# Mutating a nanobody against a Phyllobacterium DUF982 protein

The target is a DUF982 domain-containing protein from Phyllobacterium.

Target sequence: MRRLRFESVTVETRHVGRYRVIASVDAAADFLAHDWPTEKGPIHLRARIACLDALENALSADEAREAFIEAAKESGILIRDDR

Starting nanobody sequence: QVQLQESGGGLVQAGGSLRLSCAASGGTDLIQAMAWFRQAPGKAREFAAGIRLFNGRTDYEDSVKGRFTISRDNAKNTMYLQMNSLKPEDTAVYYCAAANRSTARGLWDESKFKYWGKGTQVTVSS

Predicted complex (target, then binder):
């Protein structure tokens, strides 16, 4: 889906030297669920719930982006927050 | 099975300060938002301050803005309400509440909060 776009966030992947640019709620939810490169903490779970709420129109895309950034910080994978 | 326990209430003179605490236990990983509600004698319970755990953002009811500060210690699963410049009209039972769903900015309806503490009395004398 191309709905729920947001200003991009760049994160580390499992592959050394490779980064991913995340620019939508769908992409953030997928990365959280399938591609998360480290141990999953409580902030990771909060970000998954926030993304689901945004996909159900109960939260804005920007609020879900903020939750994703907090999860990336918790796991030490945040490279760039293009705000 | 989230359980919430408030503490820190008491009697204080106008102009004074108090710090309320709310310790959360049980399935706390599912909590997306926490809030303080208050109920003055003879009045309906009303929202006072809230914090969204997924982004750390806070909201305040207008009558407490600038005087109350909500915060959270993630390691201790404890929410705080620092209450400064207290007035007699702040006299109320203060309740800690938690929600397991995200809340939109500015929408702090008590019906969205599944878990509640027993409340702690704050009395402000003139």
């Amino acid at each position: 889906m191309r709905r729920l776009r947001f200003e991009s966030v760049t994160v580390e992947t499992r592959h050394v030297g490779r980064y991913r640019v995340i620019a939508s709620v769908d992409a953030a939810a997928d990365f959280l669920a399938h591609d998360w490169p480290t141990e999953k903490g409580p902030i990771h779970l909060r970000a998954r719930i926030a993304c689901l709420d945004a996909l159900e129109n109960a939260l804005s895309a920007d609020e879900a982006r903020e939750a994703f950034i907090e999860a990336a910080k918790e796991s030490g994978i945040l490279i760039r927050d293009d705000r | 099975q989230v359980q919430l326990q408030e503490s820190g209430g008491g009697l204080v003179q106008a102009g004074g300060s108090l710090r309320l605490s709310c310790a959360a236990s049980g399935g706390t990983d599912l909590i997306q938002a926490m809030a303080w509600f208050r109920q003055a004698p003879g009045k309906a319970r009303e929202f006072a301050a809230g914090i969204r755990l997924f982004n750390g953002r806070t909201d305040y009811e207008d009558s407490v803005k600038g005087r109350f500060t909500i915060s959270r210690d993630n390691a201790k699963n404890t929410m705080y309400l620092q209450m400064n410049s207290l007035k007699p009209e702040d006299t109320a039972v203060y309740y800690c509440a938690a929600a397991n769903r995200s809340t939109a900015r500015g929408l702090w309806d008590e019906s969205k909060f599944k878990y509640w503490g027993k409340g702690t009395q704050v009395t402000v004398s003139s």

Every structure and every effect on binding described here comes from computation, not experiment.

## Q32M/T103I/A104P

The mutant Q32M/T103I/A104P, numbered sequentially along the chain, is predicted to bind more tightly than the starting nanobody. In CDR1, Met32 gives up glutamine's hydrogen bond to the backbone of target Arg46, but extends its packing from Arg46 and Ile49 to Ala50. In CDR3, Pro104 settles against target Leu59, while Ile103 remains peripheral. Binder Ile31 and Arg105 gain backbone hydrogen bonds to target Arg46 and Glu63, respectively. Added nonpolar contact may explain the gain, though no single mutation can be credited. This mutant becomes the template, the design on which further mutations are made.

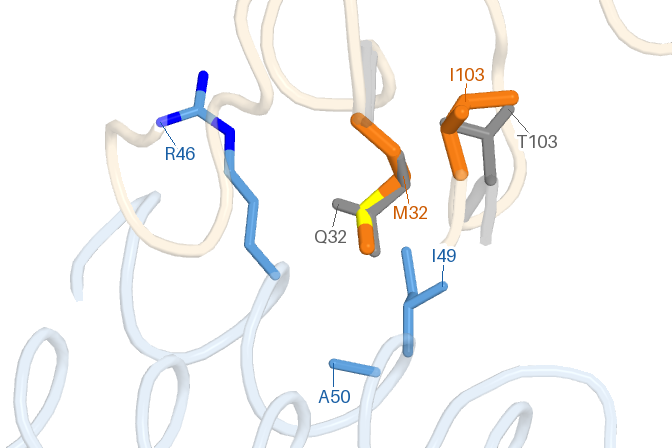
Q32M and T103I with target Arg46, Ile49 and Ala50, showing old side chains in gray, new ones in orange and target residues in blue. The close-ups each come from a single predicted structure, whose polar contacts are dashed; a bond that most other predictions lack is treated as absent in the text.

## N55H

N55H greatly reduces predicted binding. In the template, CDR2 residue Asn55 lies against target Glu66 and hydrogen bonds to it. The larger histidine ring may not fit that arrangement, but the mutant cannot be placed reliably on the target, so its contacts are unknown. Asn55 stays.

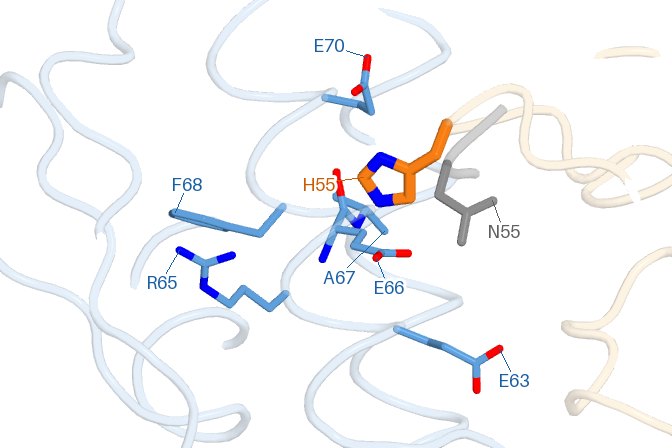
N55H laid onto the template's pose, near target Glu63, Glu66, Ala67 and Glu70.

## D29Y/M32I

With D29Y/M32I, the nanobody is predicted to bind much more weakly, and no dependable complex emerges. Within CDR1, Asp29 only grazes the target, whereas Met32 covers target Arg46, Ile49 and Ala50. Branched isoleucine may lack methionine's reach, or the bulky tyrosine may disturb the loop. Neither is kept.

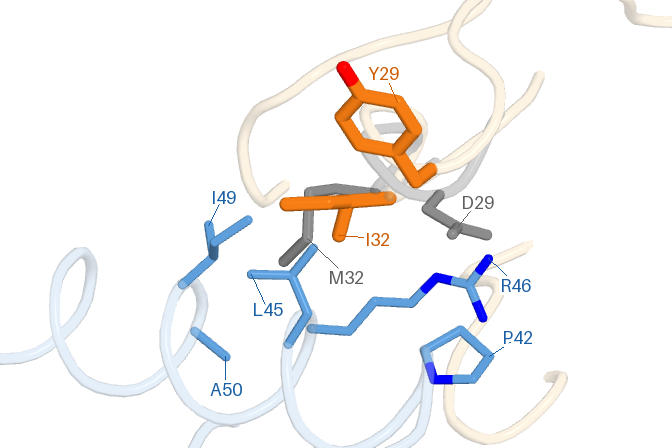
D29Y/M32I laid onto the template's pose, with target Pro42, Leu45, Arg46, Ile49 and Ala50.

## D29L/I103T

Predicted binding falls sharply for D29L/I103T. Binder Leu29 gains a nonpolar contact with target Pro42, while the restored Thr103 loses isoleucine's faint contact with target Leu59 and Glu63. These small differences do not explain so large a loss. The template is retained.

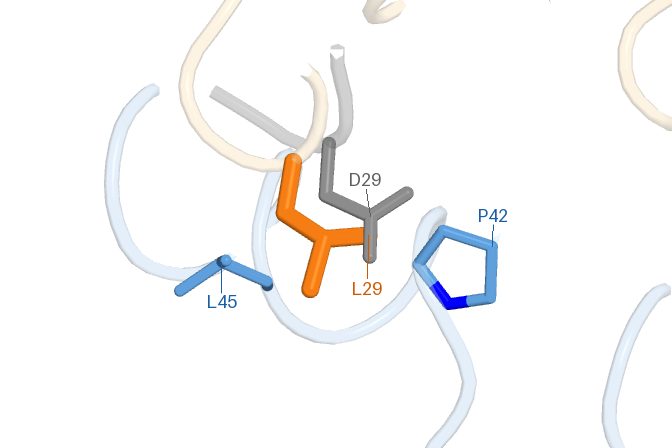
D29L beside target Pro42 and Leu45.

## P104A/R105H

P104A/R105H leaves predicted binding essentially unchanged. Binder Ala104 only brushes target Leu59, on which proline rests, but His105 preserves the backbone hydrogen bond to target Glu63. A main-chain bond can survive a change of side chain, which may explain the tolerance. The template keeps Pro104 and Arg105.

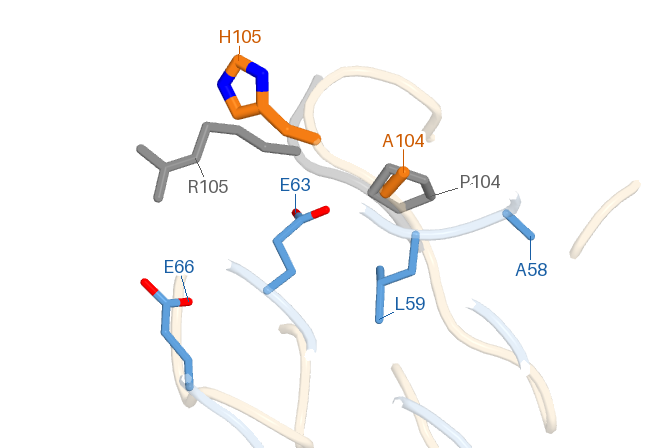
P104A/R105H with target Ala58, Leu59, Glu63 and Glu66.

## L30D/F54W

The L30D/F54W mutant is predicted to bind far more weakly and is set aside. In the template, CDR2 residue Phe54 lies against target Leu59, Glu63 and Ala67, and CDR1 residue Leu30 skims target Leu45. Tryptophan may be too large for its site, and aspartate would put charge near a nonpolar side chain. The mutant's placement is too uncertain to test either idea.

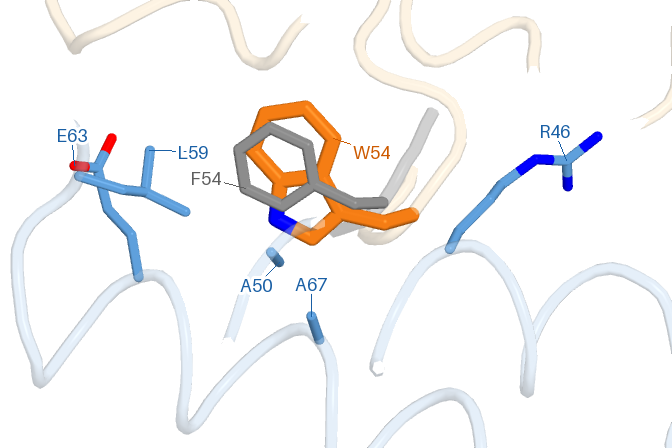
F54W among target Arg46, Ala50, Leu59, Glu63 and Ala67.

## I31E

I31E causes a large drop in predicted binding and leaves the binding mode unresolved. Binder Ile31 makes a backbone hydrogen bond to target Arg46, which glutamate could in principle also make. The loss may instead reflect an effect of the charged side chain on the shape of CDR1. Ile31 remains.

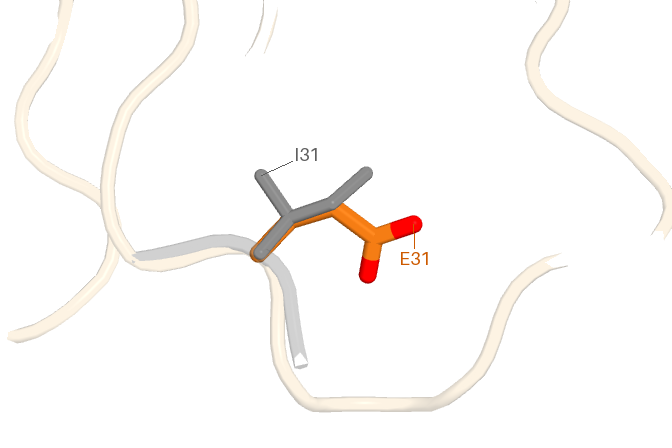
I31E, with no target residue close enough to be drawn.

## P104I/R105S

Predicted binding is greatly reduced by P104I/R105S, which is not adopted. The template's Pro104 rests on target Leu59, and its Arg105 makes the backbone bond to target Glu63; the mutant has no trustworthy bound structure. Since alanine and histidine are tolerated here, the likelier problem is that isoleucine, serine or both distort CDR3.

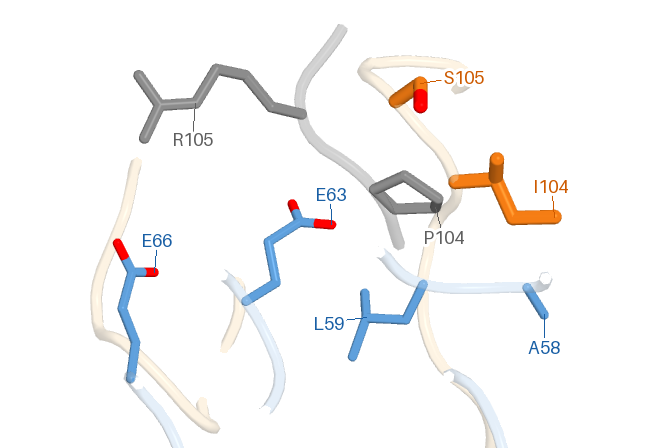
P104I/R105S near target Ala58, Leu59, Glu63 and Glu66.

## D29P/L107I

D29P/L107I improves predicted binding. Binder Pro29 only grazes target Arg46, and CDR3 position 107 makes no lasting contact as either leucine or isoleucine, so the contacts offer no explanation. Proline restricts the backbone and might steady CDR1, but its effect is not isolated. Both mutations enter the template.

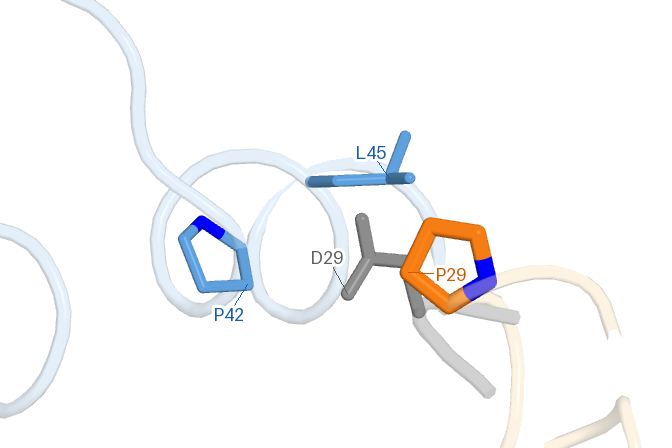
D29P beside target Pro42 and Leu45.

## R101F/I103T

R101F/I103T is predicted to bind much more weakly, with no well-defined position on the target. In the template, CDR3 residue Arg101 forms a salt bridge with target Asp53, which uncharged phenylalanine cannot do. That is a plausible cause, although the peripheral I103T mutation also appears in the unfavorable D29L/I103T pair and may contribute. The template stands.

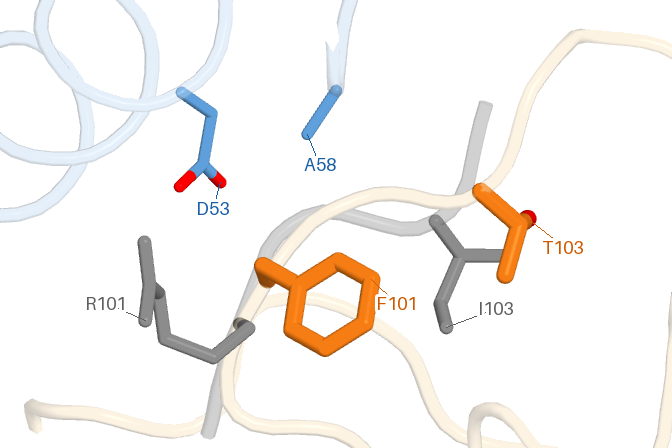
R101F/I103T with target Asp53 and Ala58.

## R101K/S102A

For R101K/S102A, predicted binding drops steeply, and the complex cannot be modelled with confidence. Binder Ser102 hydrogen bonds to target Asp53 through both backbone and side chain, and fits against Asp53 and Leu59. Alanine removes the hydroxyl, while Lys101 keeps arginine's charge with less reach. Either could loosen the hold on Asp53, and neither is carried forward.

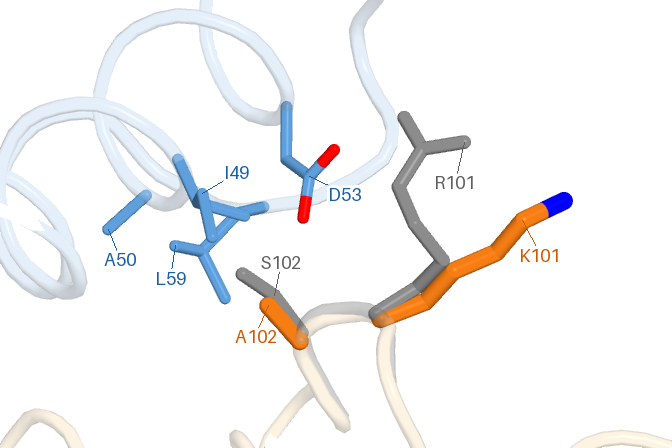
R101K/S102A near target Ile49, Ala50, Asp53 and Leu59.

## L30Y/L53I

The L30Y/L53I mutant is predicted to bind more weakly. Binder Tyr30 still meets target Leu45, Ile53 in CDR2 still meets target Arg46, and binder Thr28 even gains a backbone hydrogen bond to Arg46. The contacts leave the loss unexplained, and both leucines stay.

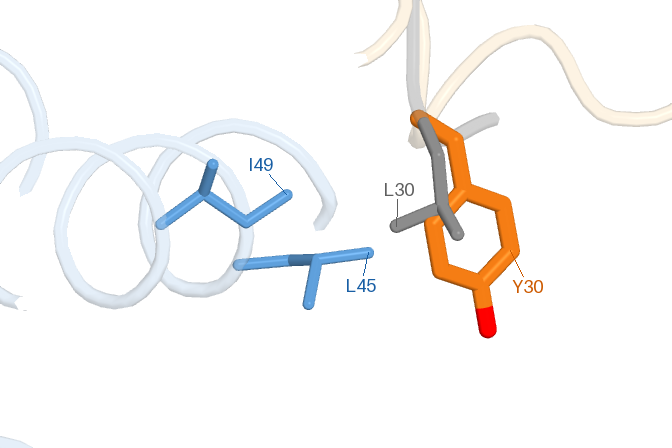
L30Y beside target Leu45 and Ile49.

## P29R/L53F/F54G

P29R/L53F/F54G strongly reduces predicted binding and is discarded. No reliable complex is obtained, but glycine necessarily removes the binder ring that covers target Ala50, Leu59, Glu63 and Ala67. Binder Phe53 also adds bulk where leucine meets target Arg46, and binder Arg29 may bring a like charge near that residue. Any of these could contribute.

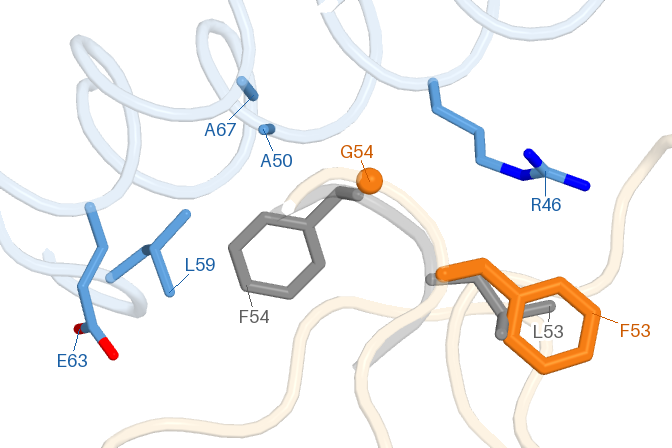
L53F and F54G laid onto the template's pose, with target Arg46, Ala50, Leu59, Glu63 and Ala67.

## F54V

With F54V, the nanobody is predicted to bind more tightly. Valine keeps the contact with target Ala67 and exchanges those with Ala50, Leu59 and Glu63 for Arg46. Binder Arg105 now lies against target Glu63 and gains a salt bridge to Asp62, while binder Asn55 trades its hydrogen bond to target Glu66 for packing on Glu70. The smaller nonpolar side chain may give Arg105 room to approach this acidic helical surface. Val54 joins the template.

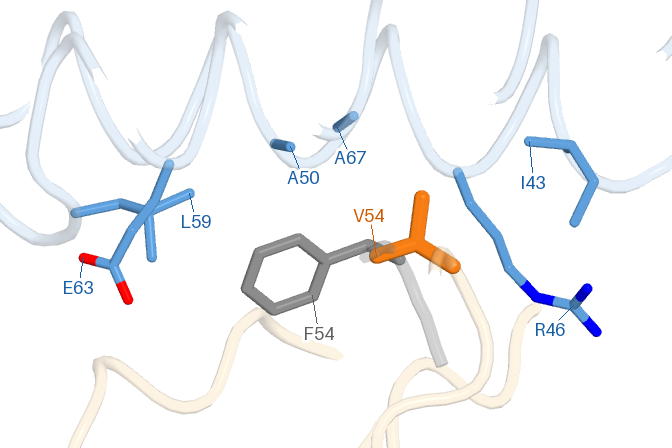
F54V among target Ile43, Arg46, Ala50, Leu59, Glu63 and Ala67.

## P104D/R105K

Predicted binding is much reduced in P104D/R105K. The template's Arg105 forms salt bridges with target Asp62, Glu63 and Glu66, whereas Lys105 holds no stable contact despite its equal charge. Binder Asp104 still reaches target Leu59 but places negative charge near Glu63. Repulsion and lost salt bridges probably outweigh the new bonds from binder Arg52 and Asn55 to target Glu63 and Glu66, respectively. The template is unchanged.

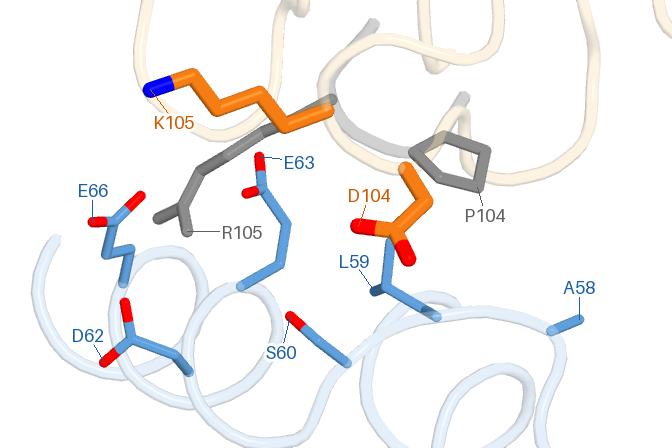
P104D/R105K with target Leu59, Asp62, Glu63 and Glu66.

## V54F/S102N/R105Y

V54F/S102N/R105Y is predicted to bind far more weakly, and its orientation on the target is uncertain. It reverses the favorable valine mutation, puts a larger side chain where binder Ser102 meets target Asp53, and removes the charge that pairs with target Asp62, Glu63 and Glu66. These possible costs cannot be separated, and none of the mutations is kept.

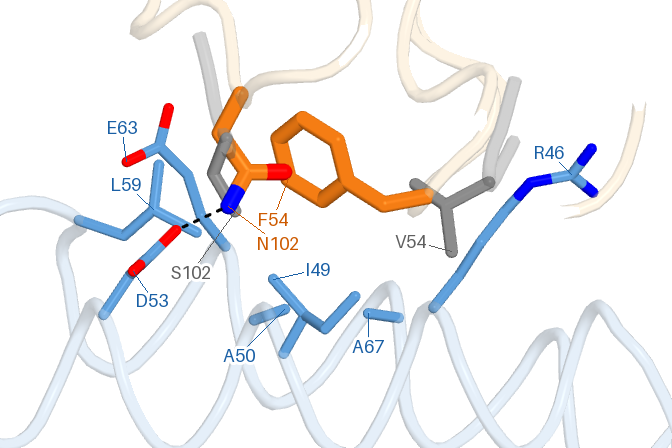
V54F and S102N with target Arg46, Asp53, Leu59, Glu63 and Ala67.

## L53M/V54F

A large loss of predicted binding follows L53M/V54F. Binder Met53 contacts target Arg46 as leucine does, and Phe54 returns to target Leu59 and Glu63. Binder Asn55 switches back from target Glu70 to Glu66, and binder Arg105 loses its bridge to Asp62 and its packing on Glu63. This reversal supports the idea that the ring hinders Arg105, though methionine may add its own cost. Leu53 and Val54 stay.

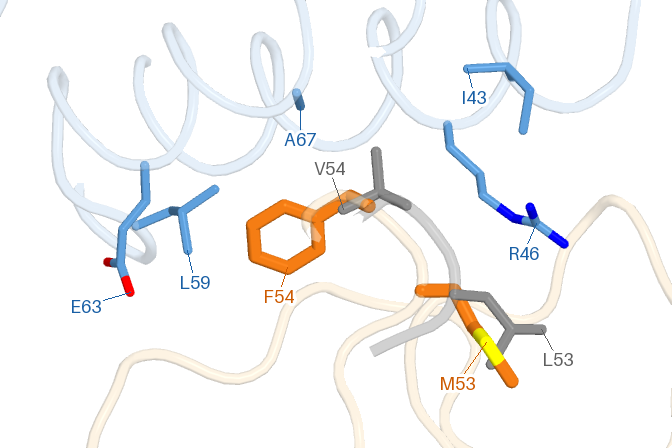
L53M/V54F near target Ile43, Arg46, Leu59, Glu63 and Ala67.

## I103F/P104L/R105Q

The I103F/P104L/R105Q mutant is predicted to bind much more weakly and yields no credible complex. Neutral Gln105 cannot replace the binder's salt bridges to target Asp62, Glu63 and Glu66. The other mutations add bulk near target Leu59 and remove proline's constraint, possibly reshaping CDR3. The template is retained.

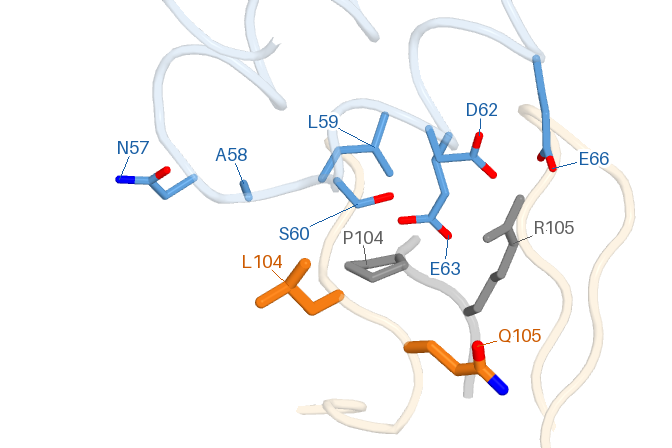
P104L and R105Q with target Leu59, Asp62, Glu63 and Glu66.

## L30V/I31T

Predicted binding is improved by L30V/I31T. Binder Val30 keeps leucine's contact with target Leu45 and also reaches Ile49, while binder Thr31 preserves the backbone hydrogen bond to target Arg46. The smaller, branched side chains may seat CDR1 better against the helix, although their contributions are not separated. Both are carried forward.

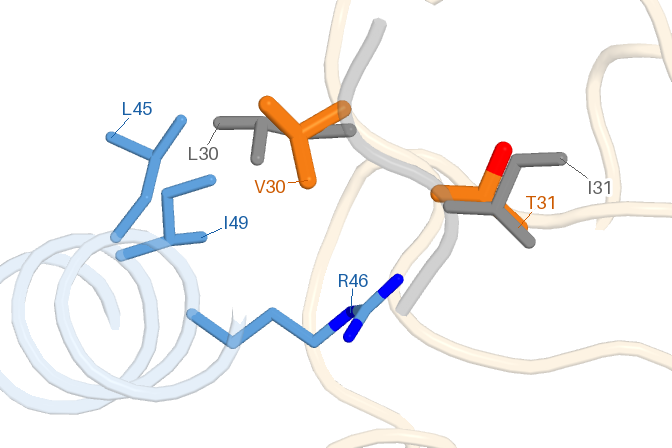
L30V/I31T beside target Leu45, Arg46 and Ile49.

## The final design: D29P/L30V/I31T/Q32M/F54V/T103I/A104P/L107I

This last template is the best design overall. It is predicted to bind far more tightly than the starting nanobody, and its interface is modelled with confidence.

Final sequence: QVQLQESGGGLVQAGGSLRLSCAASGGTPVTMAMAWFRQAPGKAREFAAGIRLVNGRTDYEDSVKGRFTISRDNAKNTMYLQMNSLKPEDTAVYYCAAANRSIPRGIWDESKFKYWGKGTQVTVSS

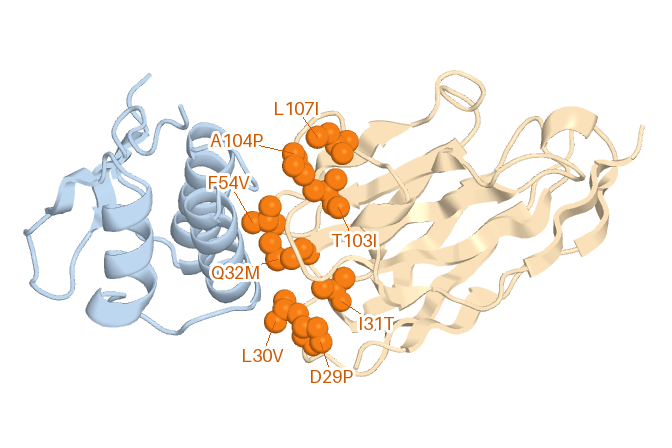
The final complex, with the target in pale blue, the binder in pale orange and side chains that differ from the start as orange spheres.

## What the target wants from a binder

The predictions favor nonpolar side chains of modest size against the target's helical Leu45, Arg46, Ile49, Ala50 and Ala67. Binder Val30, Met32, Leu53 and Val54 supply them, and Thr31 adds a backbone hydrogen bond to target Arg46. Binder Pro104 covers the target's loop residue Leu59, although alanine is tolerated alongside His105 in an earlier template.

On the acidic surface, the predictions favor arginines and small polar residues. Binder Arg101 pairs with target Asp53 and Glu56, binder Arg105 with target Asp62, Glu63 and Glu66, and binder Arg57, never varied, with target Glu66. The binder's Ser102 hydrogen bonds to target Asp53, and its Asn55 rests on target Glu70.

The clearest choices to avoid are glutamate at binder position 31, histidine at 55 and phenylalanine in place of Val54, each predicted to weaken binding on its own. Combined mutants also argue, less directly, against tryptophan or glycine at 54, negative charge at 30 or 104, replacing Ile103 with threonine, altering Ser102, and treating lysine as a substitute for arginine at 101 or 105.